# Changing a nanobody's interface with a DUF309 protein

The target was a DUF309 domain-containing protein from Gammaproteobacteria.

Target sequence: MSLLLWDELAALWQSGDFRGVHDWVNERWSRTVQESPDGDADPFARFLQGLAFAALAFHFAEEQNGESAAIFVEDGLEVLSRLPPSYAGIEITPIVDALAELRERLPVTGLGLPIPPVVAGVRALRFSHGSM

Starting nanobody, numbered sequentially rather than by an antibody scheme: EVQLVESGGGLVQPGGSLTLSCAASGSTFGLYKMAWYRQAPGKKRELVAGIFGFGLATYMDSVKGRFTISRDNAKNSVYLQMNSLRAEDTAVYYCTARVIDPVTGEAYEYWGQGTLVTVSS

The two are predicted to dock like this:
Amino acid sequence: MSLLLWDELAALWQSGDFRGVHDWVNERWSRTVQESPDGDADPFARFLQGLAFAALAFHFAEEQNGESAAIFVEDGLEVLSRLPPSYAGIEITPIVDALAELRERLPVTGLGLPIPPVVAGVRALRFSHGSM
Amino acid sequence: EVQLVESGGGLVQPGGSLTLSCAASGSTFGLYKMAWYRQAPGKKRELVAGIFGFGLATYMDSVKGRFTISRDNAKNSVYLQMNSLRAEDTAVYYCTARVIDPVTGEAYEYWGQGTLVTVSS
């Protein structure tokens, strides 16, 4: 696995450029699907789709679009929660936890209250190995 | 705009089976998930089963092992095979589709008009 692959993703994630994360992931999803004999059922493609949903959830939460955020939170949780705590060298649990926390805050937006900012812990994409 | 057409509802005896169908048409670019919800009289609407375009299916606990959702991406269609039906499964069943706008990334959810399933002796 190339460190360059995850370095680009980590930089986008850490800067809070979640729309950029979605676009980066979607491009790699397309290549994975095209090259895999399993197509879009490929486990790595499904993982990438889950990351894309998480990115869109965080993006729309920051845009104060609670309707889109809620949809992508649900779909992101549905995909990513089926993964082990660490997948492809990335810690999944912190992302799942952040999505679950965002889900709890989204009913507040139905009362006209703003969606709180995405916490700093989510912005630090975490890897499962110190040698990563 | 996406249009959803459900079919296959009807009257069935307890323990019986039905297959619901739903076809999506119109602006189906970005369609990534279809699902079935149901609503019984006097109850909240609830998600029954959903399936992503890439094939991952999810079910509510009370229907696991009895219901199977499947898809035909070429027809933008989804099917719900309902086996071992119980009186508690009586409801109007709604098909939904989720679409990502390719420009904005926003999610839209479209709903059909529903099909009635009645489980009664």
């Amino acid at each position: 696995m190339s460190l360059l692959l995850w370095d680009e993703l980590a930089a986008l994630w850490q800067s809070g450029d979640f729309r950029g994360v979605h676009d980066w992931v979607n491009e790699r999803w397309s290549r994975t699907v095209q090259e895999s004999p399993d197509g879009d059922a490929d486990p790595f493609a499904r993982f990438l789709q889950g990351l894309a949903f998480a990115a869109l959830a965080f993006h729309f939460a920051e845009e104060q679009n609670g309707e889109s955020a809620a949809i992508f939170v649900e779909d992101g949780l549905e995909v990513l929660s089926r993964l082990p705590p660490s997948y492809a060298g990335i810690e999944i649990t912190p992302i799942v936890d952040a999505l679950a926390e965002l889900r709890e805050r989204l009913p507040v937006t139905g009362l006209g209250l703003p969606i709180p900012p995405v916490v700093a812990g989510v912005r630090a994409l975490r890897f499962s190995h110190g040698s990563m | 705009e996406v249009q959803l057409v459900e079919s296959g509802g009807g009257l069935v005896q307890p323990g019986g089976s039905l297959t619901l169908s739903c076809a999506a048409s119109g602006s189906t670019f970005g369609l990534y998930k279809m699902a079935w919800y149901r609503q019984a009289p006097g109850k909240k609407r609830e998600l029954v089963a959903g399936i992503f375009g890439f094939g991952l299916a999810t079910y509510m606990d009370s229907v696991k092992g009895r219901f199977t959702i499947s898809r035909d991406n070429a027809k933008n269609s989804v099917y719900l095979q309902m086996n071992s039906l119980r009186a508690e499964d009586t409801a109007v069943y709604y098909c939904t589709a989720r679409v990502i706008d390719p420009v904005t990334g926003e999610a839209y959810e479209y709903w059909g008009q529903g099909t009635l399933v009645t489980v009664s002796s």

Every structure and effect on binding described here was computed rather than measured, with each verdict resting on how a prediction rated the interface.

## A57L

The first variant carried A57L in the nanobody's CDR2, and it ranked far worse than the starting design. A57 had made a backbone hydrogen bond to the target's R82. Leucine offers the same backbone groups, so its extra bulk may have been the trouble, but the variant could not be placed reliably enough to tell. The starting design remained the incumbent.

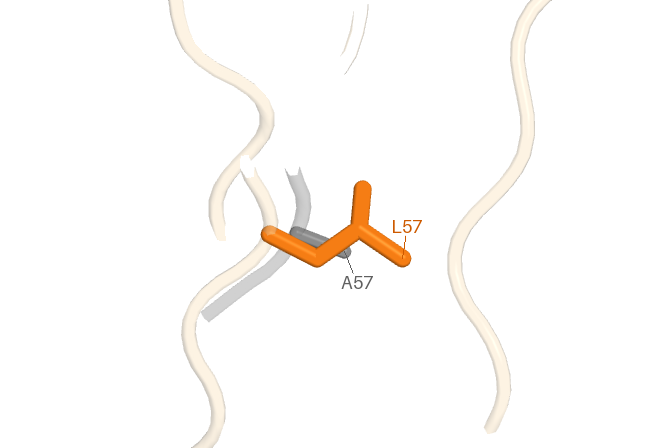
A57L overlaid on the earlier pose, with the old side chain in gray and the new in orange; target residues, blue in these close-ups, are too distant to appear here. Here and below, any dashes link polar atoms that lie close in one sampled model; the text goes by what most predictions agree on, which may be fewer bonds.

## G55T

G55T, also in CDR2, was predicted to be strongly deleterious. G55 had only grazed the target's R46, and the threonine variant yielded no trustworthy model of the complex. Glycine fits tight spaces and allows backbone angles that a branched residue resists, so its value here may have lain in shaping the loop.

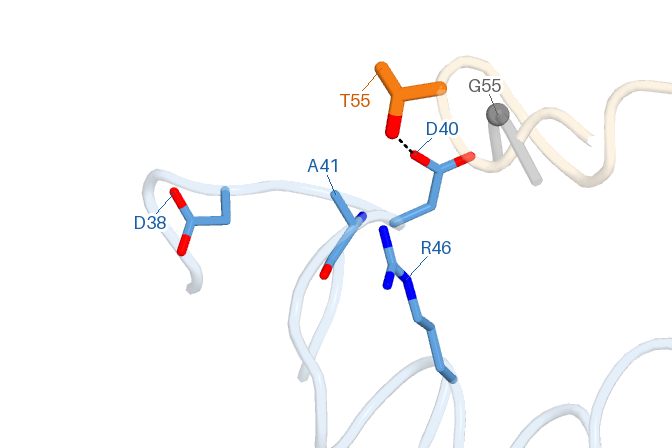
G55T with the target's D38, D40, A41 and R46.

## Y32F and L56I

Pairing Y32F in CDR1 with L56I in CDR2 left the design far behind in the prediction. The binder's Y32 had rested against the target's F53 and D75 and hydrogen-bonded to D75, while its L56 lay against the target's V79 and R82.

Both changes look conservative, but phenylalanine lacks tyrosine's hydroxyl and isoleucine branches closer to the backbone than leucine. Either could have spoiled the fit, and the variant's placement was too uncertain to offer a clue.

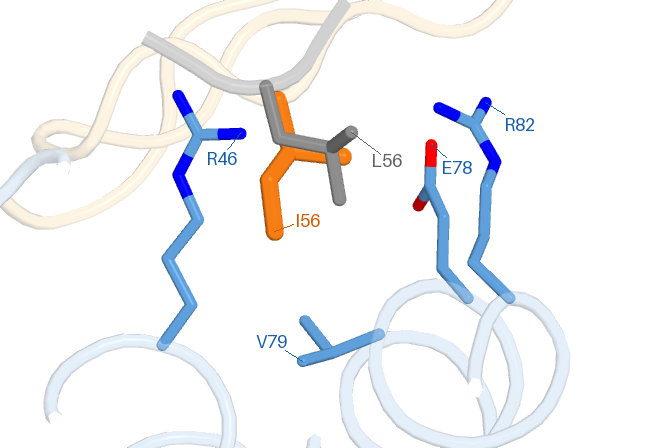
L56I overlaid on the earlier pose, beside the target's R46, E78, V79 and R82.

## E106R

In CDR3, E106R was predicted to weaken binding. The glutamate had leaned on the target's F60 and formed a hydrogen bond with its N65. Arginine kept the F60 contact but lost the bond. A carboxylate accepts hydrogen bonds whereas arginine's side chain donates them, which suggested that N65 was better served by an acceptor.

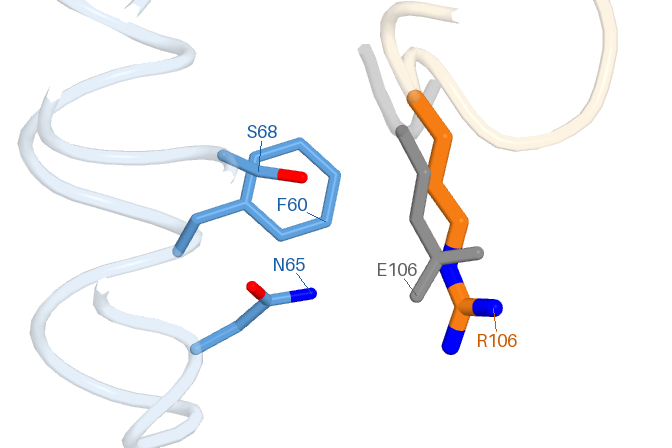
E106R near the target's F60, N65 and S68.

## G53N

With G53N in CDR2, the nanobody ranked far better, and this variant became the incumbent. The changed residue's own contacts did not explain why: asparagine, like glycine, only brushed the target's D40.

The differences appeared nearby. The binder's F54 gained contact with the target's F53, and the binder's L56 with the target's R46. Asparagine may have nudged the loop into a shape that presented its neighbors better.

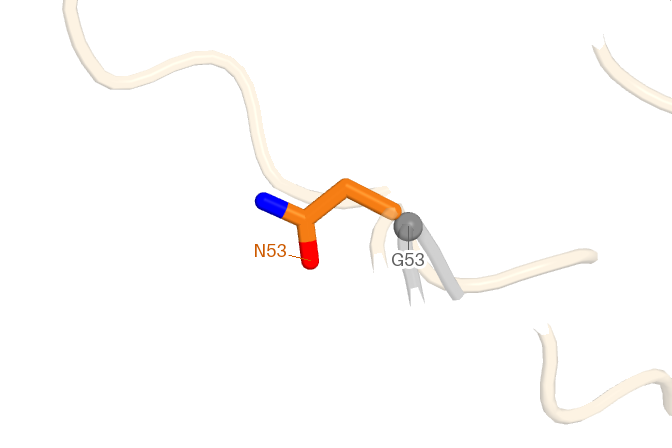
G53N, with no target residue near enough to be shown.

## T58S and V103T

Adding T58S in CDR2 and V103T in CDR3 was predicted to be neutral, so the G53N design stayed the incumbent. T58 had hydrogen-bonded to the target's E78 and R82 and nestled against E78. Serine, which keeps the hydroxyl but drops the methyl group, retained only the bond to E78. At binder position 103, the hydrogen bond to the target's R19 ran through the backbone and survived the swap.

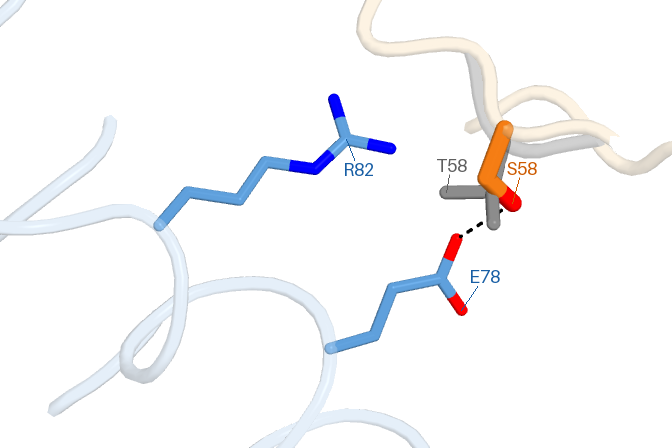
T58S alongside the target's E78 and R82.

## Y32L and F54L

The combination of Y32L in CDR1 and F54L in CDR2 was predicted to weaken binding greatly. In the incumbent, Y32 met the target's F53 and D75. The binder's F54 spread across the target's D40, R46, Q49 and F53, with a backbone hydrogen bond to R46.

No dependable binding arrangement emerged for the variant. Leucine could supply neither a flat ring nor tyrosine's hydrogen bond to D75, but with both positions altered, the loss could not be assigned to either.

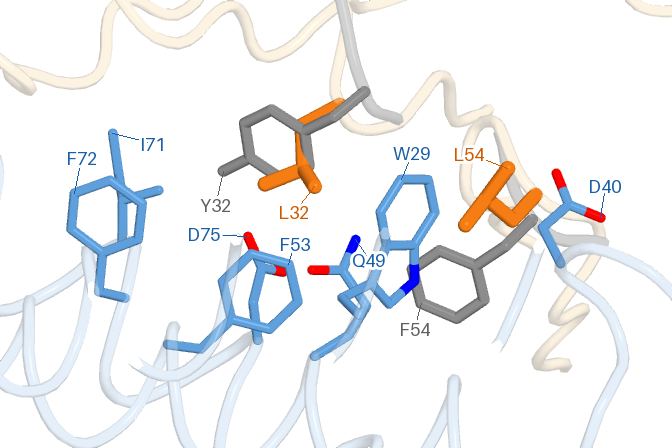
Y32L and F54L overlaid on the earlier pose, among the target's W29, D40, Q49, F53, I71, F72 and D75.

## V103E

V103E in CDR3 came out about level in the prediction and was not kept. Valine's backbone hydrogen bond to the target's R19 gave way to a glancing contact, and no salt bridge formed despite the opposite charges. Together with the earlier threonine variant, this suggested that little depended on this side chain.

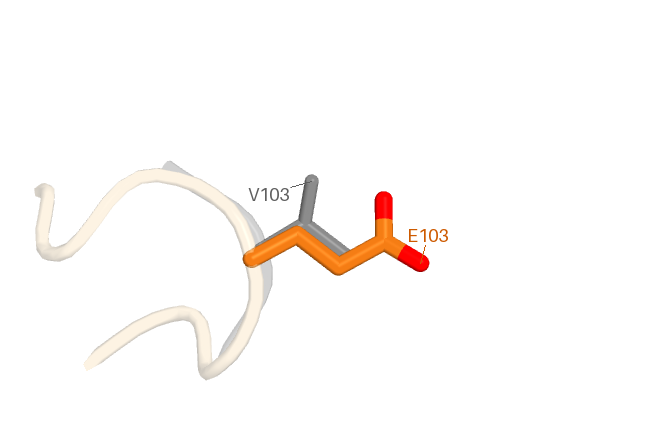
V103E, with no target residue within drawing range.

## G55E and I100P

A variant carrying G55E in CDR2 and I100P in CDR3 ranked far worse than the incumbent. G55 had sat at the fringe of the target's R46, and I100 had made a hydrophobic contact with the target's F72. The new complex was too uncertain for its contacts to be read.

Both changes could distort a loop, since one removes glycine's freedom and the other imposes proline's rigidity. The result echoed G55T, although the share due to each change remained unknown.

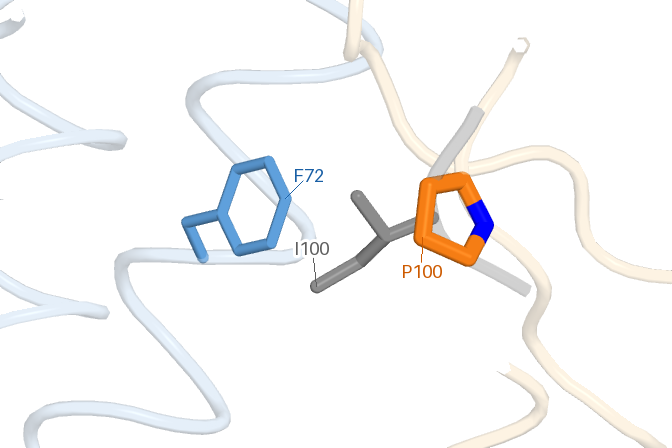
I100P overlaid on the earlier pose, next to the target's F72.

## F54S and T58S

Two CDR2 changes, F54S and T58S, together came out ahead in the prediction and joined G53N in the new incumbent. S54 gave up phenylalanine's contacts with the target's D40, Q49 and F53, but still lay against R46 and kept the backbone hydrogen bond to it. S58 again held only its bond to the target's E78.

Elsewhere, the binder's N53 gained a hydrogen bond to the target's Q49, and its framework residue N73 gained one to the target's D40. The binder's A107 lost its backbone bond to the target's S68. Removing the ring may have let polar groups reach this largely polar patch. T58S had appeared in a neutral pair before, which hinted at F54S as the cause, but neither change was tried alone.

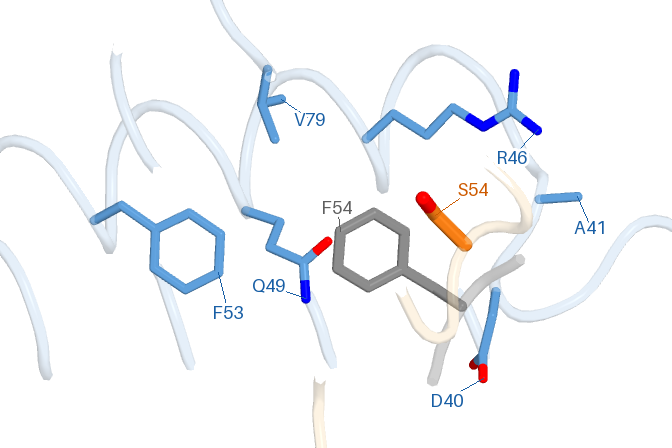
F54S among the target's D40, A41, R46, Q49, F53 and V79.

## F52L

The prediction rated F52L in CDR2 as strongly deleterious. The binder's F52 had been seated against the target's F53, D75, E78 and V79, whereas leucine managed only a faint touch on V79. Being hydrophobic was apparently not enough, and spanning this helical surface seemed to take the reach and broad face of the ring.

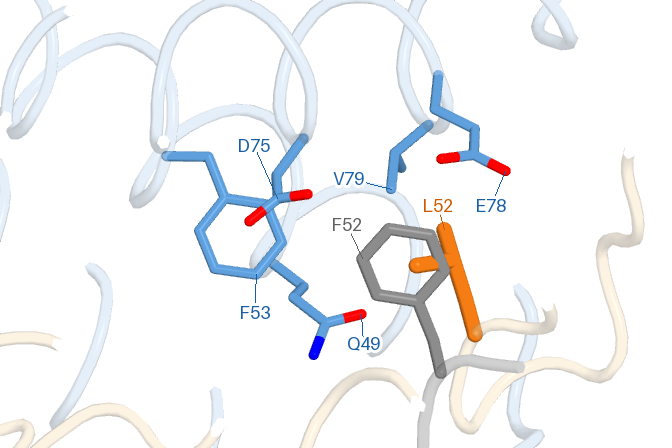
F52L with the target's Q49, F53, D75, E78 and V79.

## K33R

K33R in CDR1 ranked about the same as the incumbent and was not carried forward. Lysine had formed salt bridges with the target's D75 and E78. Arginine paired only with D75, while the binder's A107 recovered its backbone hydrogen bond to the target's S68. Either positive residue seemed to suit this acidic patch, with the loss and gain perhaps offsetting each other.

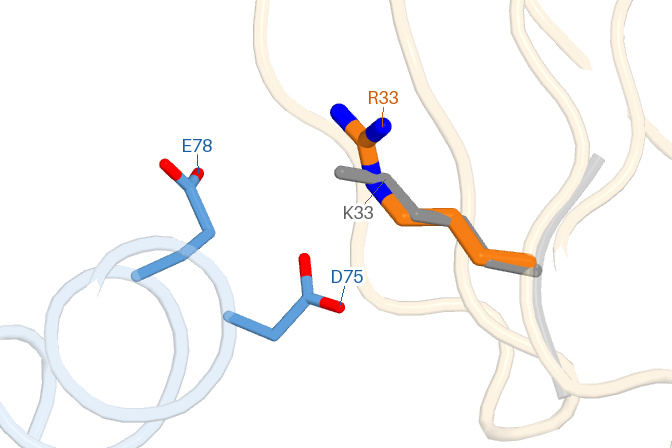
K33R beside the target's D75 and E78.

## L56E

The CDR2 change L56E came out behind in the prediction. Leucine had lain against the target's V79 and R82. Glutamate stayed against R82 and formed a salt bridge with it, but no longer met V79. The new charge pair apparently failed to repay the lost hydrophobic contact and the cost of drawing a carboxylate out of water.

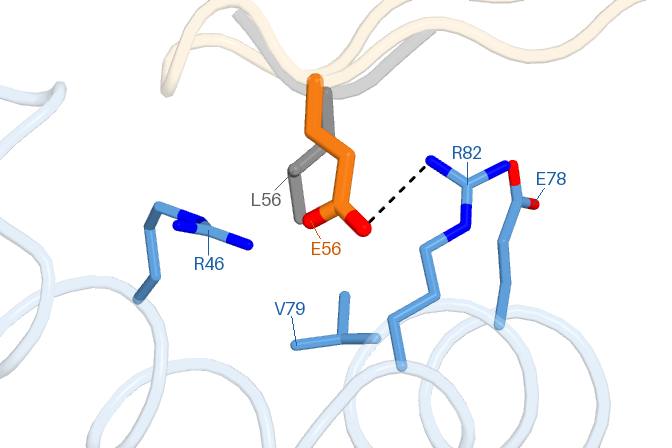
L56E near the target's R46, E78, V79 and R82.

## E106Y

Back in CDR3, E106Y ranked worse than the incumbent. Tyrosine preserved the contact with the target's F60 but lost the hydrogen bond to its N65. A new backbone bond from the binder's P102 to the target's R19 evidently did not compensate. Arginine had lost the same N65 bond, which supported the inference that glutamate's size and carboxylate suited this spot.

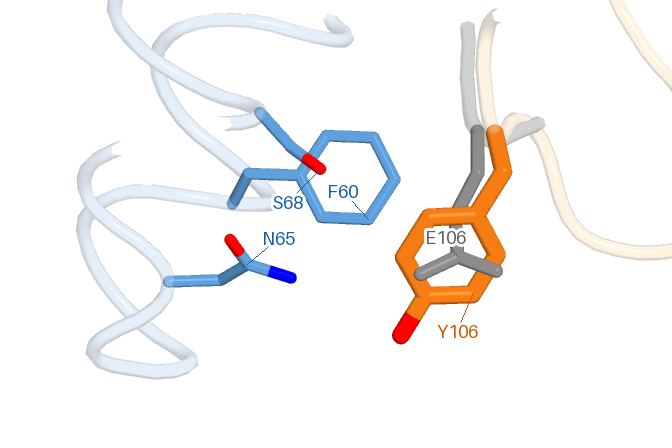
E106Y with the target's F60, N65 and S68.

## N53H

N53H in CDR2 was predicted to be neutral, leaving the incumbent in place. Histidine hydrogen-bonded to the target's D40 instead of its Q49. The binder's S54 shifted its packing from the target's R46 to D40, and the binder's N73 lost its bond to D40. This polar patch seemed able to accept alternative hydrogen-bond arrangements about equally well.

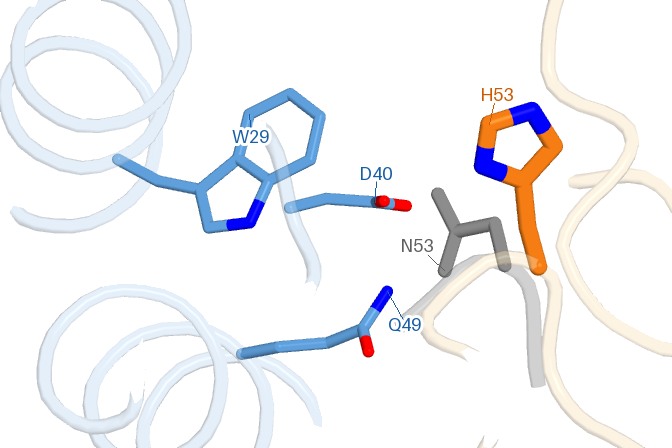
N53H among the target's W29, D40 and Q49.

## The design with G53N, F54S and T58S

The best design overall carried G53N, F54S and T58S, all in CDR2. It ranked far better than the starting nanobody, and its interface was predicted with confidence.

Final sequence: EVQLVESGGGLVQPGGSLTLSCAASGSTFGLYKMAWYRQAPGKKRELVAGIFNSGLASYMDSVKGRFTISRDNAKNSVYLQMNSLRAEDTAVYYCTARVIDPVTGEAYEYWGQGTLVTVSS

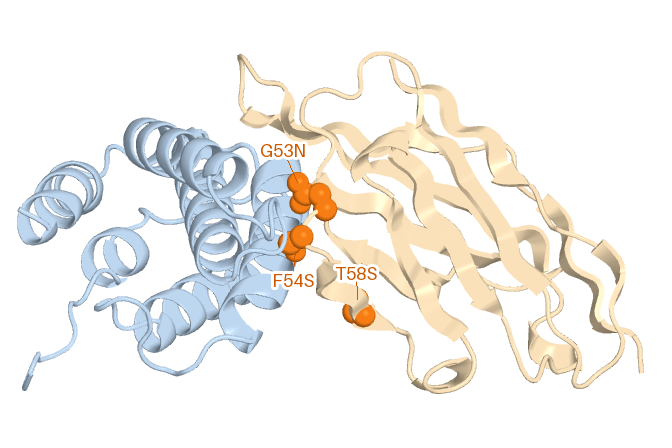
The whole final complex, with the target in pale blue, the nanobody in pale orange and the side chains that differ from the start as orange spheres.

## What this target wanted from a binder

The predictions favored a core built around the target's F53 and the helical face bearing D75, E78, V79 and R82. On the binder, that meant an aromatic ring at 52, a positive charge at 33 and hydrophobic leucine at 56. Tyrosine at 32 also looked worth keeping, though it was changed only in pairs. In CDR3, glutamate was preferred at 106, facing the target's F60 and N65. The binder's R98, I100 and A107 covered the target's I71 and F72, but their individual importance went untested.

Near the target's D40, R46 and Q49, the predictions favored polar binder residues: asparagine or histidine at 53, and serine at 54 when accompanied by serine at 58, whose hydroxyl reached the target's E78. Binder position 103 was tolerant. The predictions argued against replacing the binder's G55, putting a bulky residue at 57, shrinking F52, trading L56's hydrophobic contact for a salt bridge, or giving up E106's hydrogen bond.